Biochemist: Which surface of the YlxR domain-containing protein does this antibody Fv cover? These are the starting sequences.

Target: MKKKKKVPERKCVITNEMKPKKDLIRIVRNKEGEVFVDETGKKNGRGAYLSKDKSVIEQARKTGILNKTLNAEISPTIYDELEALVEGD

Binder: VH: EVQLVESGGGLVQPGGSLRLSCAASGYVFEYYNIHWVRQAPGKGLEWVARVDPLRGKTSYNQKFKGRFTLSVDNSKNTAYLQMNSLRAEDTAVYYCARGWLDWWGQGTLVTVSS VL: DIQMTQSPSSLSASVGDRVTITCRSSQSIITKEGRNRLHWYQQKPGKAPKLLIYTASRLQSGVPSRFSGSGSGTDFTLTISSLQPEDFATYFCSQNYKGLVTFGQGTKVEIK

Here is the predicted structure of the unmutated complex.
């Protein structure tokens, strides 16, 4: 049996579970203080990760954990974008 | 359920002082900024100031020239607006609001009159 | 200081009318990421303002779809497609570009 290559993991700030990065969405705050969804994983700034899960995104909106994690006031537009990414097909 | 309750309004003479309170519940207080916004009778909305409860950072509308001071008590989930050297033009309903101004209290009336 | 100018200051309309209110900022309030820092509020007498539209065009949860927002940069519009009895109120725009907040002077929508 061939072993699969290890995939980098990150912690979801809502569930505190480690997951492969491909199963997470990165949200980043740049040095100008603007917060945006980073689909590339390459944008500069402080980052936080959320599971690609509608209930996790709803919980992040309710609790405001991203405000703490990113040291910024998170625009409601960010949560709209996150929800769109998990509602996809 | 998010709730913001203002208190501390009342009648005060010109030159006097009042401290307004904004008691918050239903969310993690330190995670959201608190704003104060006022509205003179029959007039529009005027932003007064904002405080970040986690870091203690404040920002003010410079119109108030240091007469107003925001503070927080995180153990009580409460923000305070200390208003000094009050003038007749400071007569207004004072609202506190959270975050992106998406949750507002019902306001407390401050009347500055002799 | 970013000044927000609304037009008109007041208007009279009938139930069912289409109503438009404009808001102009004294400088651009769009971020480098393309987000307009412009928001619309409704206020009824004796009540706190209620958020209707955020980021120029996004409808707040629970707000009827007859409300819509448009515009970018400096010029913004709130539209009520078919005015209802509960929509007679005062409407404010606001901006929060780069951390400071200012409001337009308000637009009172009255029954004709």
């Amino acid at each position: 049996m061939k072993k699969k290559k290890k995939v980098p993991e990150r912690k979801c700030v809502i569930t505190n579970e480690m997951k492969p990065k491909k199963d997470l969405i990165r949200i980043v705050r740049n040095k100008e203080g603007e917060v945006f969804v980073d689909e590339t994983g390459k944008k500069n700034g402080r980052g936080a990760y959320l599971s690609k899960d509608k209930s996790v995104i709803e919980q992040a909106r309710k609790t405001g954990i991203l405000n703490k994690t990113l040291n910024a006031e998170i625009s409601p537009t960010i949560y709209d974008e996150l929800e769109a990414l998990v509602e996809g097909d | 359920e998010v709730q913001l309750v203002e208190s501390g309004g009342g009648l005060v003479q010109p030159g006097g002082s009042l401290r307004l309170s904004c008691a918050a519940s239903g969310y993690v207080f330190e995670y959201y900024n608190i704003h104060w916004v006022r509205q003179a009778p029959g007039k529009g909305l005027e932003w007064v100031a904002r405080v970040d409860p986690l870091r203690g950072k404040t920002s003010y509308n410079q119109k108030f020239k240091g007469r107003f001071t925001l503070s927080v008590d995180n153990s009580k989930n409460t923000a305070y607006l200390q208003m000094n050297s009050l003038r007749a033009e400071d007569t207004a309903v004072y609202y506190c609001a959270r975050g992106w101004l998406d949750w507002w209290g019902q306001g407390t009336l401050v009347t500055v009159s002799s | 200081d970013i000044q927000m100018t609304q037009s008109p200051s007041s208007l009279s309309a009938s139930v069912g009318d289409r109503v438009t209110i404009t808001c102009r900022s004294s400088q651009s309030i769009i971020t480098k990421e393309g987000r307009n820092r412009l928001h619309w509020y409704q206020q009824k007498p004796g009540k706190a303002p209620k958020l209707l539209i955020y980021t120029a065009s996004r409808l707040q949860s629970g707000v009827p779809s007859r409300f819509s927002g448009s515009g970018s940069g400096t010029d913004f519009t709130l539209t009520i497609s078919s005015l209802q009895p509960e929509d007679f109120a005062t409407y404010f725009c606001s901006q929060n570009y780069k951390g400071l907040v200012t409001f337009g002077q308000g637009t009172k929508v009255e029954i004709k």

Structural biologist: It covers the helices and loops from Arg61 to Glu81, plus the strands around Glu34. Every structure and outcome here is inferred from computation, not measured. Binder residues are marked HC or LC, for heavy or light chain, and numbered sequentially along each chain; unmarked residues are the target's.

Biochemist: The first trial puts glycine in place of LC Glu33, which lies against Glu34 and Phe36. Would the binder lose grip?

Structural biologist: Yes, its predicted grip loosens. No reliable pose emerges, but glycine may give up useful packing and make the loop floppier.

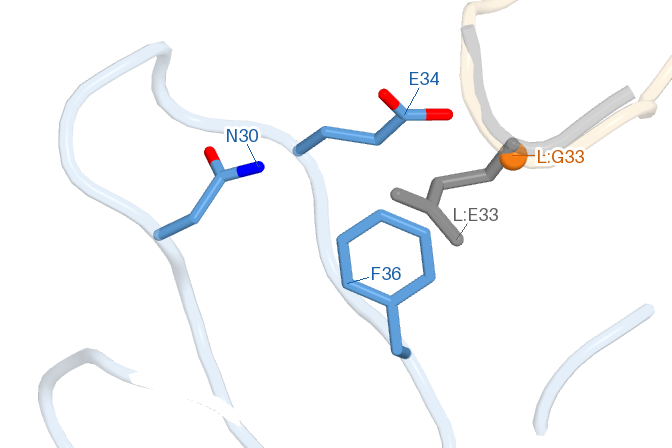
Glycine in place of LC Glu33 near Glu34 and Phe36, with the old side chain gray, the new residue orange and the target blue. The close-ups each come from a single predicted structure, whose polar contacts are dashed; the text goes by what most predictions agree on, which may be fewer bonds.

Biochemist: HC Tyr31 rests on Gly64, Ile65 and Lys68, and its backbone hydrogen-bonds to Asn67. Should glutamate in its place worry me or please me?

Structural biologist: Binding is predicted to worsen. The pose is uncertain, though a charged side chain probably replaces the ring's broad packing poorly.

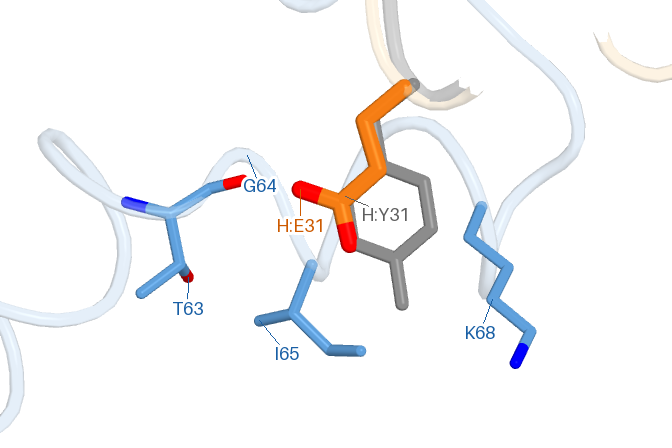
Glutamate in place of HC Tyr31, overlaid on the earlier pose beside Gly64, Ile65 and Lys68.

Biochemist: In the framework, LC Tyr54 contacts Pro76 and hydrogen-bonds to Asp80. Is aspartate in its place enhancing, neutral or detrimental?

Structural biologist: Strongly enhancing in the prediction, making this the running best. Aspartate touches Thr77 and hydrogen-bonds to it. Elsewhere, HC His35 gains a hydrogen bond to Glu73 and LC Glu33 a salt bridge to Lys43, although HC Asn33 loses its backbone bond to Glu73. The smaller residue may let the whole interface settle differently.

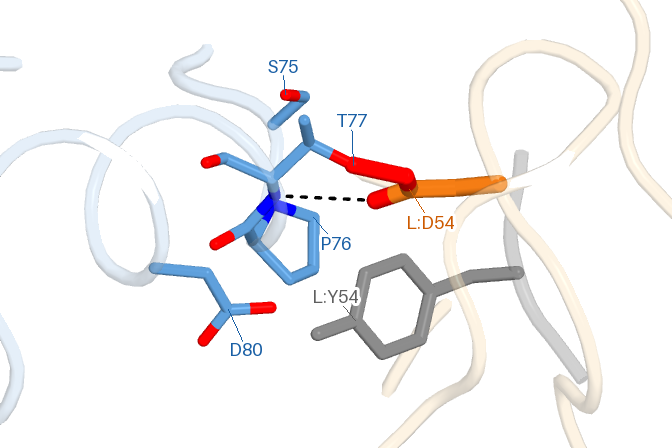
Aspartate in place of LC Tyr54, with Pro76, Thr77 and Asp80.

Biochemist: Suppose leucine stands in place of HC Tyr31, whose ring still covers Gly64, Ile65 and Lys68. Is this a poorer binder?

Structural biologist: Yes, a far poorer one is predicted. Leucine keeps the other contacts but misses Ile65, suggesting that this patch needs the ring's reach as well as a nonpolar surface.

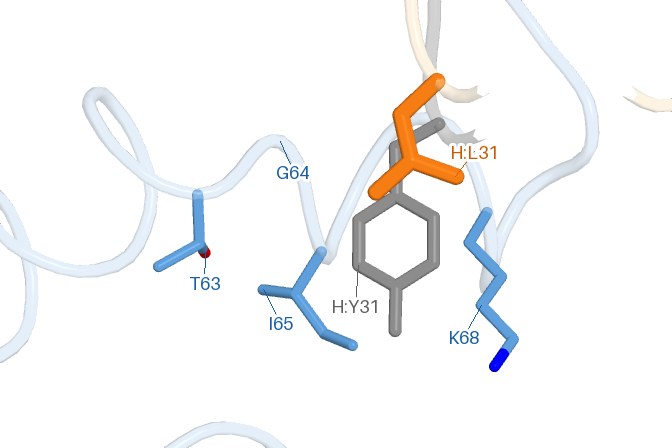
Leucine in place of HC Tyr31, with Gly64, Ile65 and Lys68.

Biochemist: Would glutamate in place of LC Asp54, now bonded to Thr77, be worth keeping?

Structural biologist: No, modelled binding declines. Glutamate hydrogen-bonds to Ser75 and Thr77 and touches Pro76, so the contacts don't explain the loss.

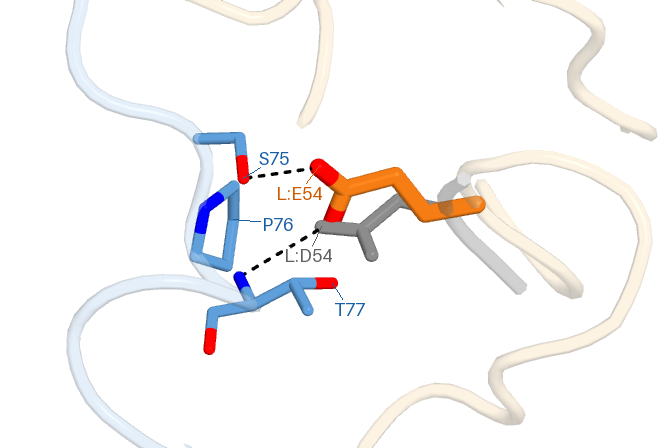
Glutamate in place of LC Asp54, with Ser75, Pro76 and Thr77.

Biochemist: LC Glu33 now pairs with Lys43 while contacting Glu34 and Phe36. What happens with leucine in its place?

Structural biologist: Binding is expected to weaken sharply. The packing survives, but the salt bridge goes, as does the bond from HC His35 to Glu73. The negative charge seems to matter here.

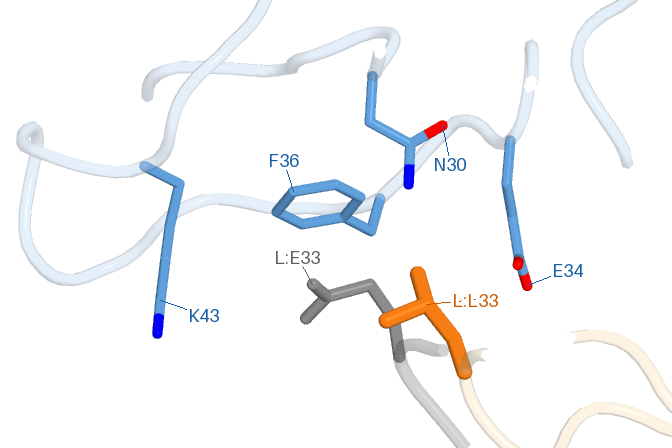
Leucine in place of LC Glu33, with Glu34, Phe36 and Lys43.

Biochemist: With aspartate in place of HC Tyr31, over Gly64, Ile65 and Lys68, would the grip loosen?

Structural biologist: Yes, the computed grip loosens greatly, and no dependable pose remains. Like glutamate and leucine, aspartate lacks the aromatic face this patch appears to prefer.

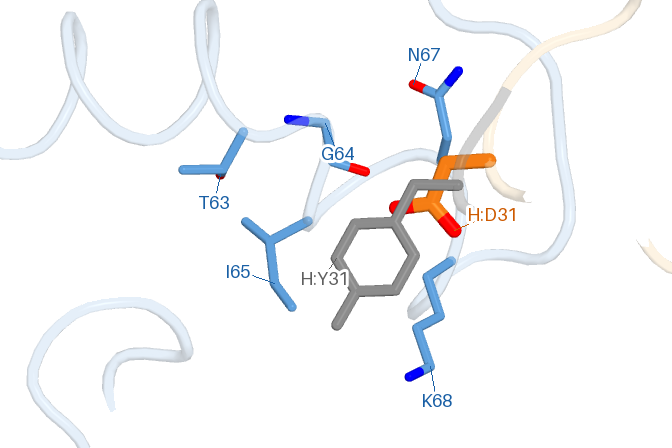
Aspartate in place of HC Tyr31, with Gly64, Ile65, Asn67 and Lys68.

Biochemist: LC Thr31 touches Glu34 and hydrogen-bonds to it. Is lysine in its place cause for worry or for hope?

Structural biologist: Binding is predicted to get much worse, despite the acidic neighbors. Without a trustworthy pose, I can only suggest that the long chain cannot reproduce threonine's close fit.

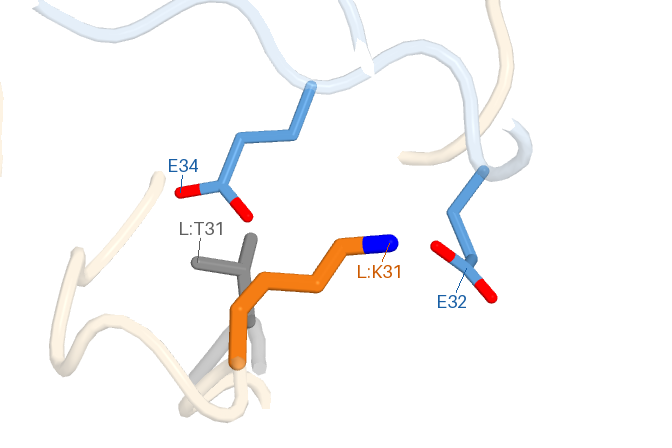
Lysine in place of LC Thr31, overlaid on the earlier pose beside Glu32 and Glu34.

Biochemist: How would you classify serine in place of LC Lys32, which only grazes Glu32 and Glu34?

Structural biologist: As enhancing predicted affinity, so the mutation joins the running best. Serine hydrogen-bonds to Glu32, and its short side chain is probably easier to hold in position than a mobile lysine.

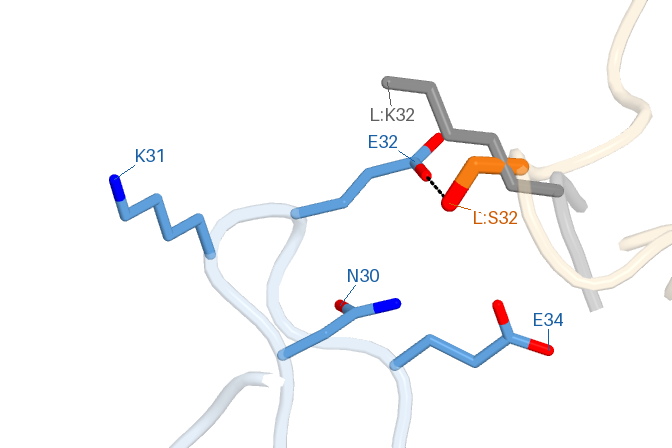
Serine in place of LC Lys32, with Glu32 and Glu34.

Biochemist: Suppose phenylalanine sits in place of HC Tyr32, currently against Gly64 and Asn67. Does the binder become poorer?

Structural biologist: No, it is predicted to be better, and this becomes the running best. The ring lies on Thr63 and Gly64, perhaps settling more easily without a hydroxyl to accommodate. Farther away, LC Ser32 gains a bond to Glu34, LC Asp54 gains one to the Thr77 backbone, and LC Arg58 switches its salt bridge from Glu81 to Asp80.

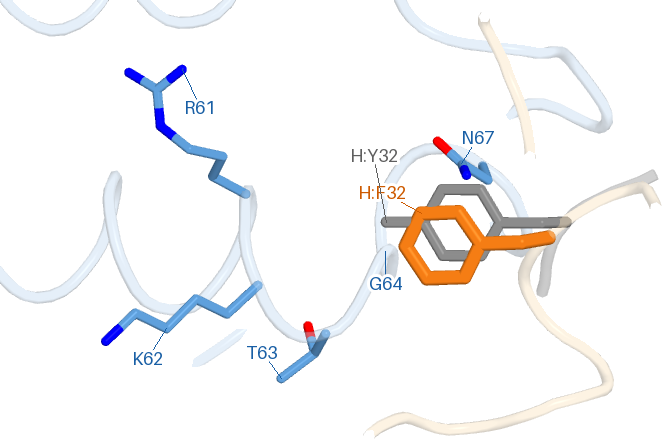
Phenylalanine in place of HC Tyr32, with Thr63, Gly64 and Asn67.

Biochemist: LC Asp54 now bonds to Ser75 and Thr77. Would the original tyrosine in its place be worth adopting?

Structural biologist: No, computed binding declines. Tyrosine returns to Pro76 and Asp80, while HC His35 loses Glu73 and HC Trp100 loses Ile74. That supports the idea that this position affects how the heavy chain sits.

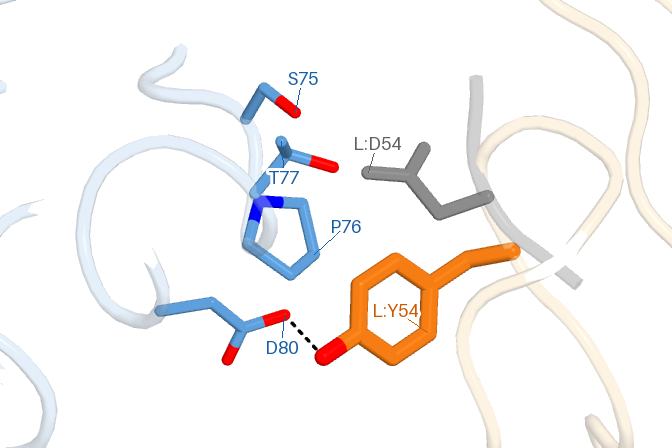
Tyrosine in place of LC Asp54, with Ser75, Pro76, Thr77 and Asp80.

Biochemist: HC Trp100, in the third heavy-chain binding loop, spans Glu73 through Pro76. What would histidine in its place do?

Structural biologist: Predicted binding weakens greatly. Histidine reaches only Ser75 and Pro76, and its smaller, more polar ring probably buries too little of this stretch.

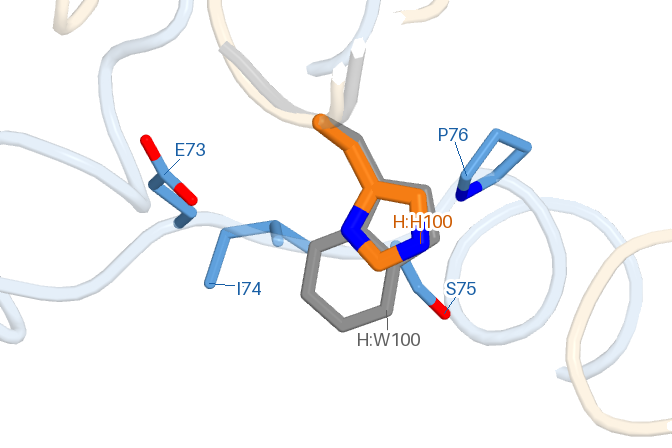
Histidine in place of HC Trp100, with Glu73, Ile74, Ser75 and Pro76.

Biochemist: LC Gly34 makes no lasting contact with the target. Would lysine in its place cost any grip?

Structural biologist: No, the modelled grip stays about the same. Lysine finds no stable partner either, and the running best keeps glycine.

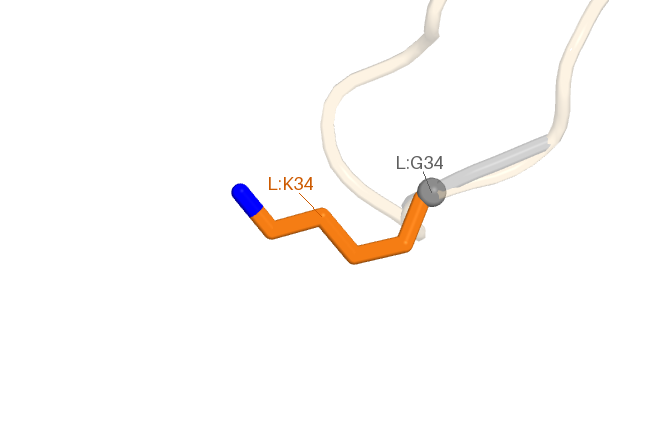
Lysine in place of LC Gly34, with no target residue near enough to draw.

Biochemist: Should I fear or welcome proline in place of HC Phe32, which rests on Thr63 and Gly64?

Structural biologist: Binding is predicted to worsen severely. Proline merely brushes Thr63 and Asn67. New contacts form elsewhere, but HC Tyr31 loses its backbone bond to Asn67 and LC Glu33 its salt bridge. Besides removing the aromatic ring, proline may distort the loop.

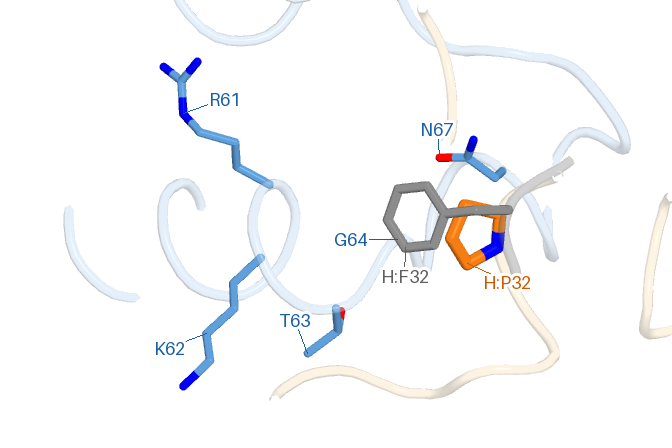
Proline in place of HC Phe32, with Thr63, Gly64 and Asn67.

Biochemist: HC Arg55 hydrogen-bonds to Asn71 and the Lys68 backbone. Is glutamine in its place enhancing, neutral or detrimental?

Structural biologist: Neutral in the prediction, so arginine stays. Glutamine hardly reaches Asn71, which suggests those bonds contribute little overall.

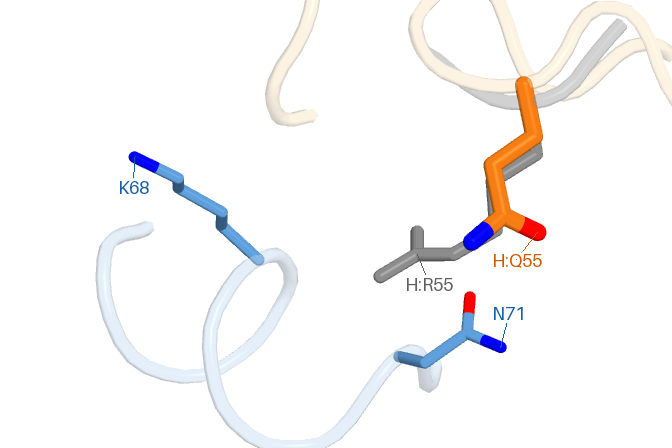
Glutamine in place of HC Arg55, with Lys68 and Asn71.

Biochemist: Suppose arginine is present in place of LC Thr31, which still bonds to Glu34. Is the binder poorer?

Structural biologist: Yes, it is expected to be poorer, even though arginine forms salt bridges with Glu32 and Glu34. Its neighbors LC Ser32 and LC Glu33 lose their hold on Glu34, so a long side chain may displace the loop, which could also explain the lysine result.

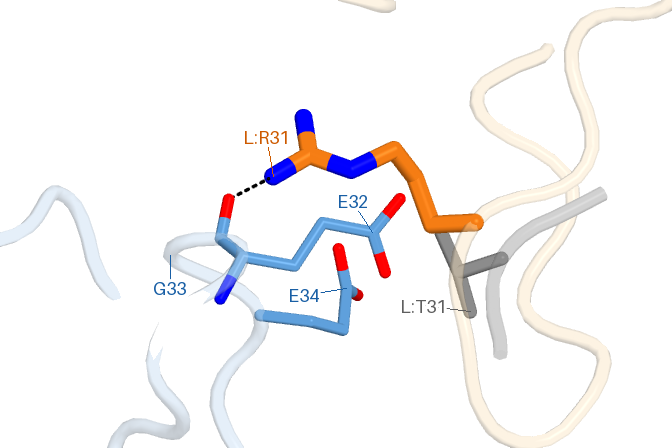
Arginine in place of LC Thr31, with Glu32, Gly33 and Glu34.

Biochemist: Which design is best overall?

Structural biologist: The one carrying LC Asp54, LC Ser32 and HC Phe32. Its interface is modelled with confidence, and its predicted binding is far better than the starting design's.

Final sequence: VH: EVQLVESGGGLVQPGGSLRLSCAASGYVFEYFNIHWVRQAPGKGLEWVARVDPLRGKTSYNQKFKGRFTLSVDNSKNTAYLQMNSLRAEDTAVYYCARGWLDWWGQGTLVTVSS VL: DIQMTQSPSSLSASVGDRVTITCRSSQSIITSEGRNRLHWYQQKPGKAPKLLIDTASRLQSGVPSRFSGSGSGTDFTLTISSLQPEDFATYFCSQNYKGLVTFGQGTKVEIK

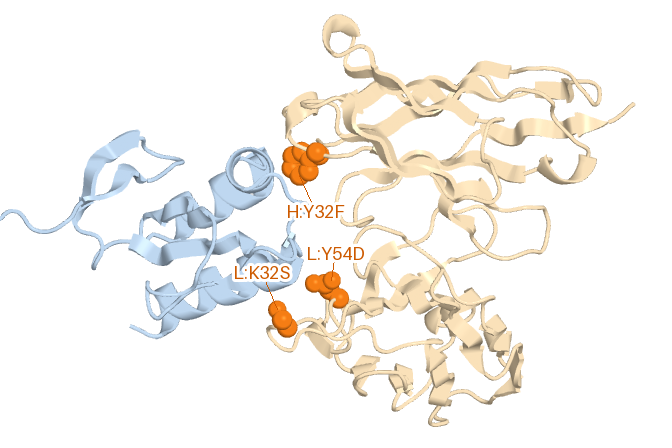
The final complex, with the target pale blue, the binder pale orange and the changed side chains as orange spheres.

Biochemist: What does this target want from a binder?

Structural biologist: On the heavy chain, the predictions favor aromatic rings: HC Tyr31 and HC Phe32 around Gly64, and HC Trp100 across Glu73 to Pro76. On the light chain, they favor well-placed polar groups: LC Asp54 at Ser75 and Thr77, the small hydroxyl-bearing LC Thr31 and LC Ser32 by Glu32 and Glu34, and LC Glu33 facing Lys43. LC Gly34 and HC Arg55 each tolerate the one replacement tried.

They disfavor trading those rings for smaller side chains or proline, enlarging LC Asp54, or removing the acid at LC Glu33. They also disfavor long basic side chains at LC positions 31 and 32, however inviting the target's nearby glutamates look.